Side-chain swaps in a minibinder against a Ferrovibrio protein

The target was a cyclic nucleotide-binding domain-containing protein from Ferrovibrio.

Target sequence: MSEAHDQEFHFGRGATLMEQGAYGDFCYLILSGRVEVFRMEDDAKLRLAEMGEGGVVGEMALIDPAPRAASVVAIEPTVCRRINAVALDRALDAAPPLARYLLQTFIRNIRHAEGIAPPAPAMKFAIGDMMAATIQSEQSGMRILDRKVYAAGETIFRTGQPGYNVYLVQSGRVDLVREMPDGSQMRLRCVEPGEVFGELALLTGEPRRATAIASEATVCEHIAASHFNAILNGCPTIVKALMRIYAGRMMRIALPARDVAAGQRTD

Starting minibinder: MKFEDLSEEDVRLVKFDAIHYVKFNGLKYKSLTLPEGGELPDRIVVLAESKDGKRSFDVILEKKDGLWTAEVKEERR

A model of the two together, with the target as the first chain:
Amino acid sequence: MSEAHDQEFHFGRGATLMEQGAYGDFCYLILSGRVEVFRMEDDAKLRLAEMGEGGVVGEMALIDPAPRAASVVAIEPTVCRRINAVALDRALDAAPPLARYLLQTFIRNIRHAEGIAPPAPAMKFAIGDMMAATIQSEQSGMRILDRKVYAAGETIFRTGQPGYNVYLVQSGRVDLVREMPDGSQMRLRCVEPGEVFGELALLTGEPRRATAIASEATVCEHIAASHFNAILNGCPTIVKALMRIYAGRMMRIALPARDVAAGQRTD
Amino acid sequence: MKFEDLSEEDVRLVKFDAIHYVKFNGLKYKSLTLPEGGELPDRIVVLAESKDGKRSFDVILEKKDGLWTAEVKEERR
Repeated sequence: MSEAHDQEFHFGRGATLMEQGAYGDFCYLILSGRVEVFRMEDDAKLRLAEMGEGGVVGEMALIDPAPRAASVVAIEPTVCRRINAVALDRALDAAPPLARYLLQTFIRNIRHAEGIAPPAPAMKFAIGDMMAATIQSEQSGMRILDRKVYAAGETIFRTGQPGYNVYLVQSGRVDLVREMPDGSQMRLRCVEPGEVFGELALLTGEPRRATAIASEATVCEHIAASHFNAILNGCPTIVKALMRIYAGRMMRIALPARDVAAGQRTD
Repeated sequence: MKFEDLSEEDVRLVKFDAIHYVKFNGLKYKSLTLPEGGELPDRIVVLAESKDGKRSFDVILEKKDGLWTAEVKEERR
């Protein structure tokens, strides 16, 4: 069963897709139907989510195979595609290079943040060449990147703004910072040549959670939201779904929302 | 200036970001160490360890010209 990479699996109402505590090295992409995700704690059921077509359950198994954190049960007749590491690799081979780079980067960074893999230098070589080749091929010689130069200290975007672009650093350096109440800034990430930033807001639909500042003279390629969305729509369904899911996790890890003082919430 | 001269809100925000920075680097937060003397609001040391507990780290947050940056240094003890 785990070697059946593109096999469809059928579940009747009430059938278990995954059981809390059982080992898993795959996820399910829901092709039709609906499932309930829940966790049993001290004999009490904690309902976590309900998902339908296009949803993914068990996606953390692609990060780190482990006992399931929750149970998944069909609440109506449901058809799924099982995705293991091999099936994901095949889907990535069919994806546009930018999407492949981003999903691989998310998986690597999540593994690093979870302590599953040791710290390693960011994936960054050849990203600009990959993007340029892909964009030119798909657009039949029309350039869709917009090169911009930023002076040292120049702000690229601010916390709270909507996400309109994804950025690729060609040269220089960008700091992603958090504004502190006293007017100081906390550097959350340093973005170096060959790295991408600004994608998390577009993938999650959330406002920018950081301010991006060129820490030195910097050249970026800009990818407009409309073109980035076209790249996503050209992906295999599982790749697009995982991009959004893992971007949400990366946003919480790398750009966490703060609770407001006196009990208010920031989302 | 000393760490305790910060407002309670500022201390909470620094601690919040320090803990999340530690987690982002795949480390487990242990404690926040206040340095003795000097320019305390400009430097904060967070003790951390690897997930397996075998390696110890100092996460050093420094503020210079209004910008806090972090450096992770392994501490062999």

Every structure and every effect on binding described here was computed, not measured.

The first variant changed binder Gly26 to Asp, in a loop that grazed target His112, Ala113 and Gly115. The calculation disfavored it and found no reliable binding mode. The loop may need glycine's small size or backbone freedom.

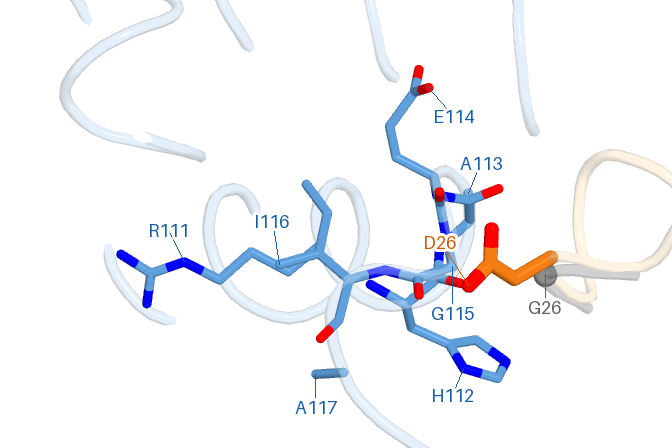
Gly26 to Asp overlaid on the incumbent's pose, with the old residue gray, the new one orange and target residues, including His112, Ala113 and Gly115, blue. Only one of the repeated predictions is pictured each time, with dashes for its possible hydrogen bonds; the text goes by what most predictions agree on, which may be fewer bonds.

Binder Lys51, a loop residue resting against target Glu114 and Gly115, was swapped to Glu. This was disfavored, and the binder could not be placed with confidence. A negative charge beside Glu114 would plausibly be repelled where lysine was welcome.

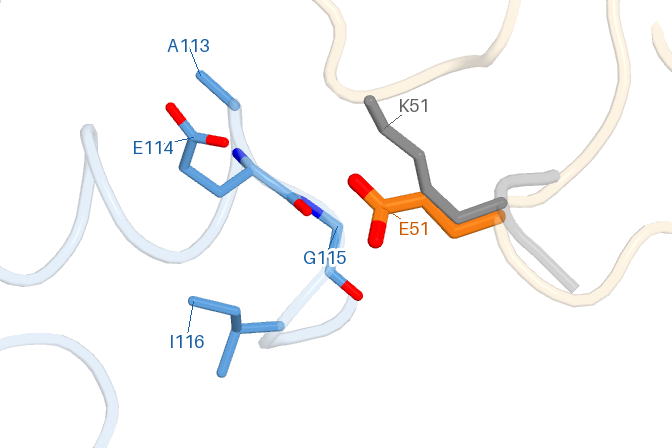
Lys51 to Glu overlaid on the incumbent's pose, near target Glu114 and Gly115.

In the binder's first helix, Asp10 to Glu lengthened a side chain that only brushed target Pro181. The calculation was indifferent, and the swap was not kept. Glutamate lay against Pro181 but also approached the like charge of target Asp182, so gain and penalty may have cancelled.

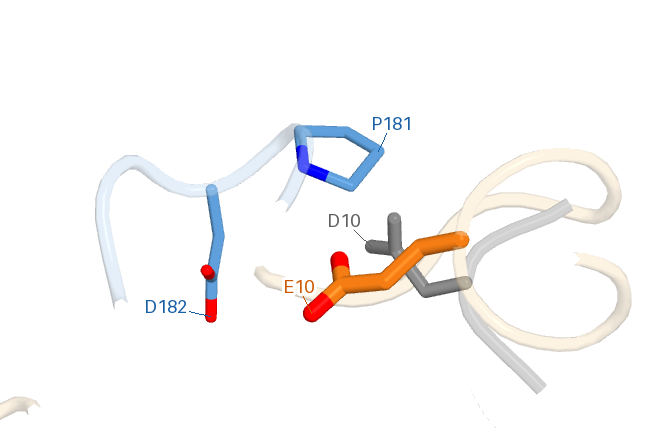
Asp10 to Glu, with target Pro181 and Asp182.

Asp17 to Val, in the same helix, replaced a residue that formed salt bridges with target Arg178 and Arg258 and touched Met186. The variant was disfavored and gave no dependable complex, probably because valine cannot pair with arginine.

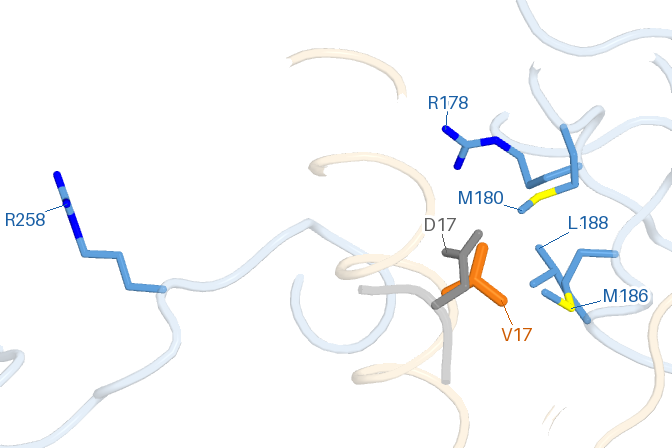
Asp17 to Val among target Arg178, Met186 and Arg258.

On the binder's fourth strand, Leu67 lay against target Gln185 and Arg187 and was changed to Asp. The calculation disfavored the swap, leaving the docking uncertain. Despite the nearby arginine, a short carboxylate was perhaps a poor substitute for leucine's nonpolar surface, and aspartate generally suits strands badly.

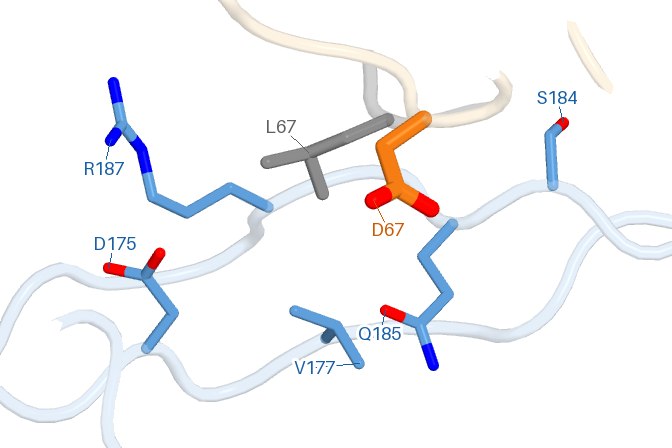
Leu67 to Asp, with target Asp175, Gln185 and Arg187.

Asn25 to Tyr put a ring on the binder's first helix, where asparagine had marginal contact with target His112. It was disfavored, with no trustworthy placement of the binder. So faint an original contact did not explain the result.

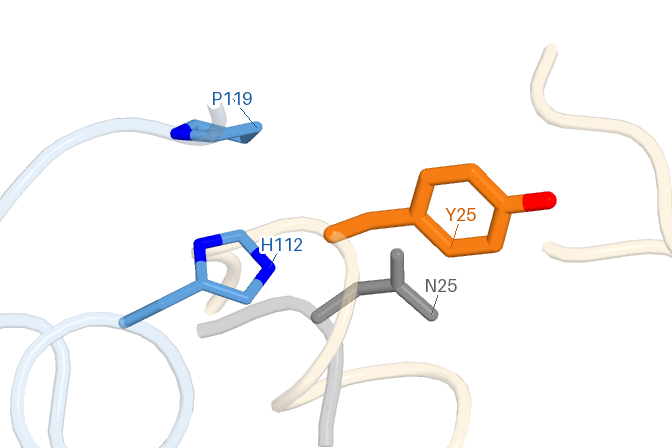
Asn25 to Tyr, with target His112 and Pro119.

Binder Lys51 to Asp placed a short acid in the loop that met target Glu114 and Gly115. The calculation disfavored this variant and could not settle on a bound arrangement. Both acids had now fared poorly here, consistent with repulsion from Glu114 or loss of lysine's packing.

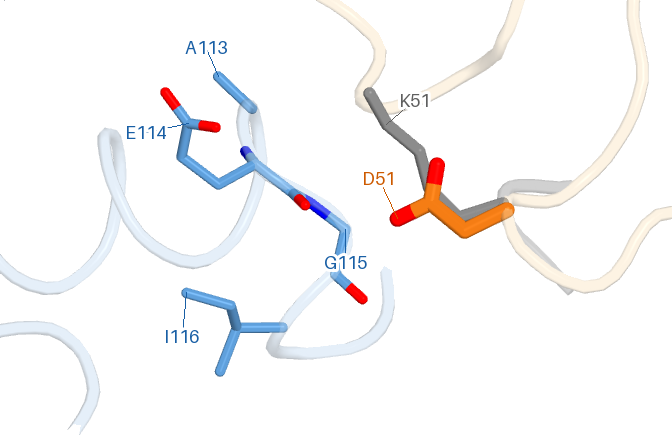
Lys51 to Asp overlaid on the incumbent's pose, beside target Glu114 and Gly115.

Trp68 to Asn altered the binder's fourth strand. The tryptophan made backbone hydrogen bonds with target Gln185 and Arg187, hydrogen-bonded to Ser184 and leaned on Gln185 and Met186. Its replacement was disfavored, and no convincing complex emerged. Asparagine can make the same backbone bonds, so the large ring probably helped hold the strands together.

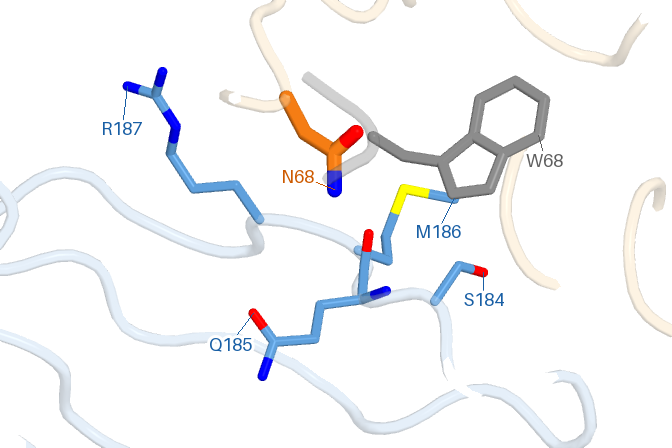
Trp68 to Asn overlaid on the incumbent's pose, along target Ser184 through Arg187.

With the starting design still the incumbent, binder Asp10, at the fringe of target Pro181, was swapped to Thr. The calculation strongly favored this variant, which became the incumbent. Threonine nestled against target Met180 and Asp182 and hydrogen-bonded to the Asp182 backbone. Binder Leu6 and Glu9 gained contact with Pro181, and Leu13 with Met180, while target Arg258 lost its contacts with binder Leu13 and Phe16 and its salt bridge to Asp17. A small, neutral hydroxyl side chain likely let the helix settle against this acidic loop as neither acid could.

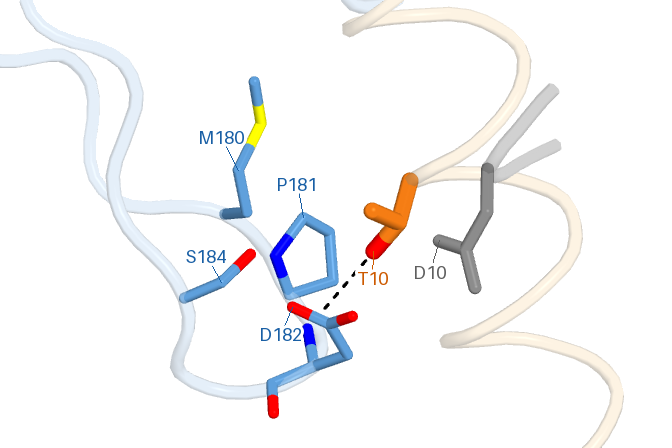
Asp10 to Thr, with target Met180, Pro181 and Asp182.

On the Thr10 background, binder Asn25, still just skimming target His112, was changed to Glu. This was strongly disfavored. Glutamate touched His112 just as lightly, and binder Trp68 gained a hydrogen bond to target Ser184, so the contacts left the decline unexplained.

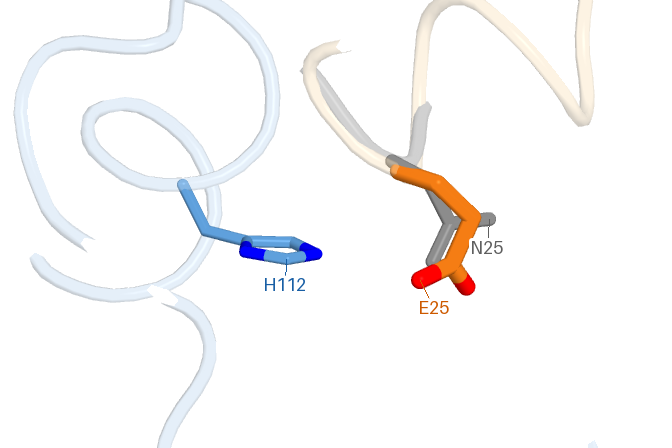
Asn25 to Glu beside target His112.

Binder Asp17 to Ala trimmed a side chain that now touched target Arg178 and Met186 and formed a salt bridge with Arg178 alone. The calculation strongly disfavored it, and the binding mode became uncertain. Together with the valine result, this suggested that the carboxylate mattered even without Arg258 as a partner.

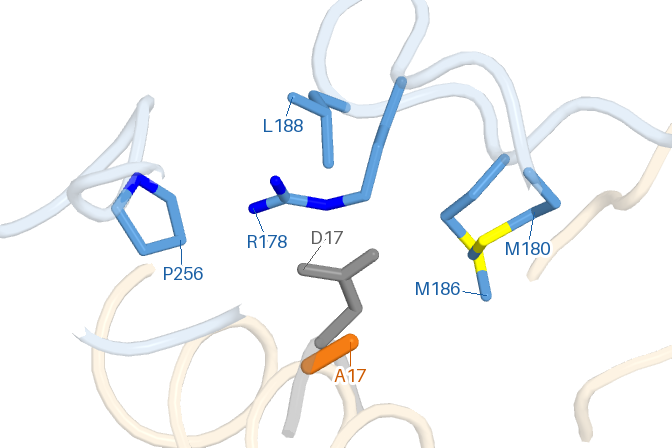
Asp17 to Ala overlaid on the incumbent's pose, near target Arg178 and Met186.

Early in the binder's first helix, Glu9 to Met replaced a residue lying against target Pro181. The swap was favored and joined Thr10 in the incumbent. Methionine kept the same partner, and its nonpolar chain presumably matched the proline ring better than a charged one.

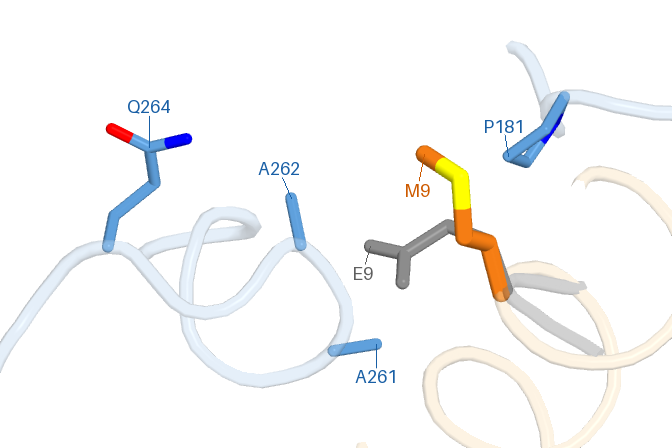
Glu9 to Met, with target Pro181, Ala261, Ala262 and Gln264.

Binder Lys23, a first-helix residue in glancing contact with target Ala113, was shortened to Ala. The variant was strongly disfavored, although that faint contact persisted. Nothing in the interface contacts accounted for the drop.

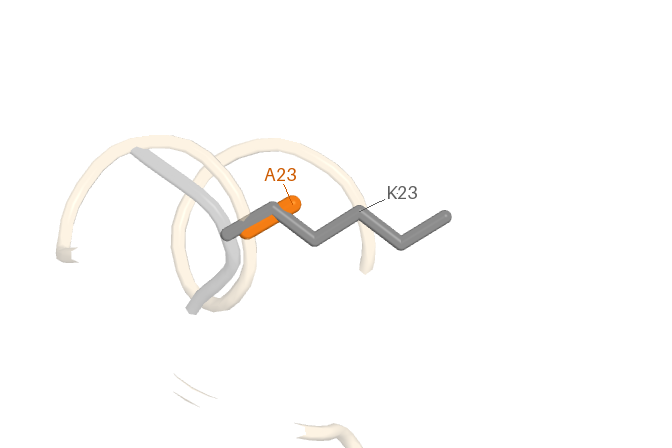
Lys23 to Ala, with no target residue close enough to be drawn.

Tyr21 to Leu changed a position on the same helix that had no consistent target partner. The calculation neither favored nor disfavored it, and tyrosine stayed. Leucine just reached target Met186, Arg187 and Leu188, apparently too lightly to matter.

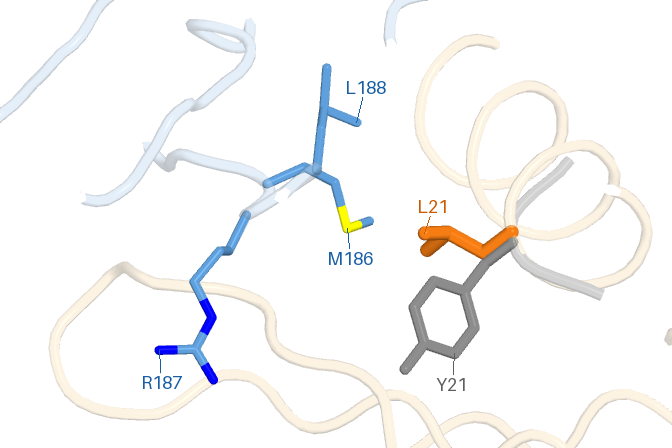
Tyr21 to Leu, with target Met186, Arg187 and Leu188.

Binder Ala18, also on that helix and without a lasting target contact, was enlarged to Leu. This was heavily disfavored, and no reliable complex was found. The extra bulk may have crowded the binder's own core or shifted the helix.

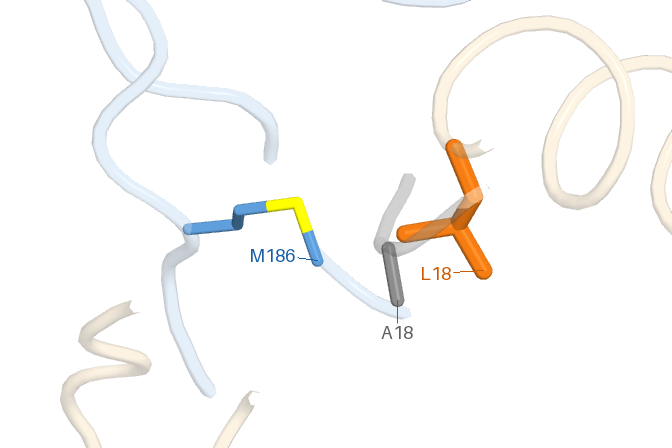
Ala18 to Leu near target Met186.

Ala70 to Met enlarged a residue on the binder's fourth strand that likewise lacked a regular target partner. The calculation favored it, and it entered the incumbent. The new methionine lay against target Met186, while binder Leu61 lost its contact there. A long, flexible side chain probably covered this nonpolar spot better than Leu61 had.

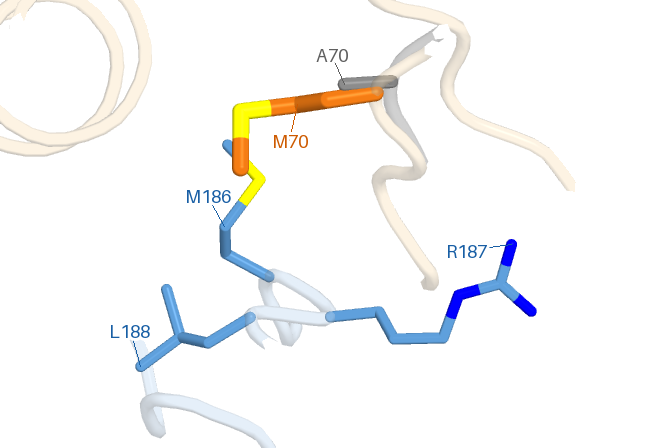
Ala70 to Met, with target Met186, Arg187 and Leu188.

The best design overall carried Glu9 to Met, Asp10 to Thr and Ala70 to Met. It was strongly favored over the start, and its interface was predicted with confidence.

Final minibinder: MKFEDLSEMTVRLVKFDAIHYVKFNGLKYKSLTLPEGGELPDRIVVLAESKDGKRSFDVILEKKDGLWTMEVKEERR

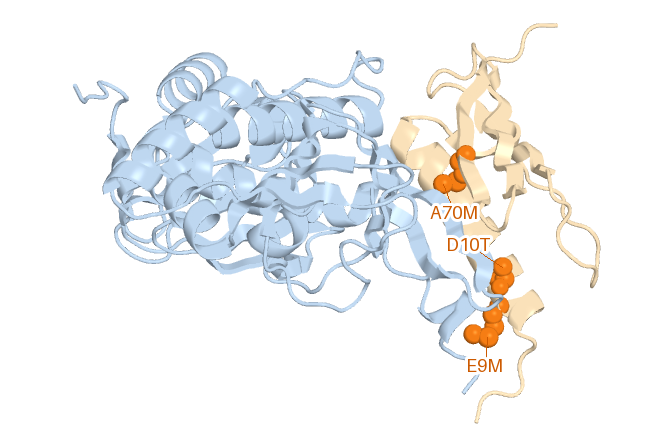
The whole final complex, with the target pale blue, the binder pale orange and the side chains that differ from the start as orange spheres.

Taken together, the predictions favored a binder that gripped target Arg178 through Leu188 with a helix and a strand. On the binder helix, they preferred nonpolar Met9 against target Pro181, small neutral Thr10 bonded to the target Asp182 backbone, and acidic Asp17 paired with target Arg178. On the binder strand, they preferred backbone pairing with target Gln185 and Arg187, supported by hydrophobic Leu67, aromatic Trp68 and a long Met70 reaching target Met186. Binder Leu6, Leu13 and Val14 added nonpolar contact, and Phe16, His20 and Phe24 covered a second target patch from Ile253 to Arg258, though none of these was varied.

The predictions argued against acids at binder positions 10, 25, 26, 51 and 67, against losing the Asp17 charge or the Trp68 ring, and against leucine's bulk at position 18. They also favored leaving binder Lys23 and Asn25 alone, although the contacts did not reveal why.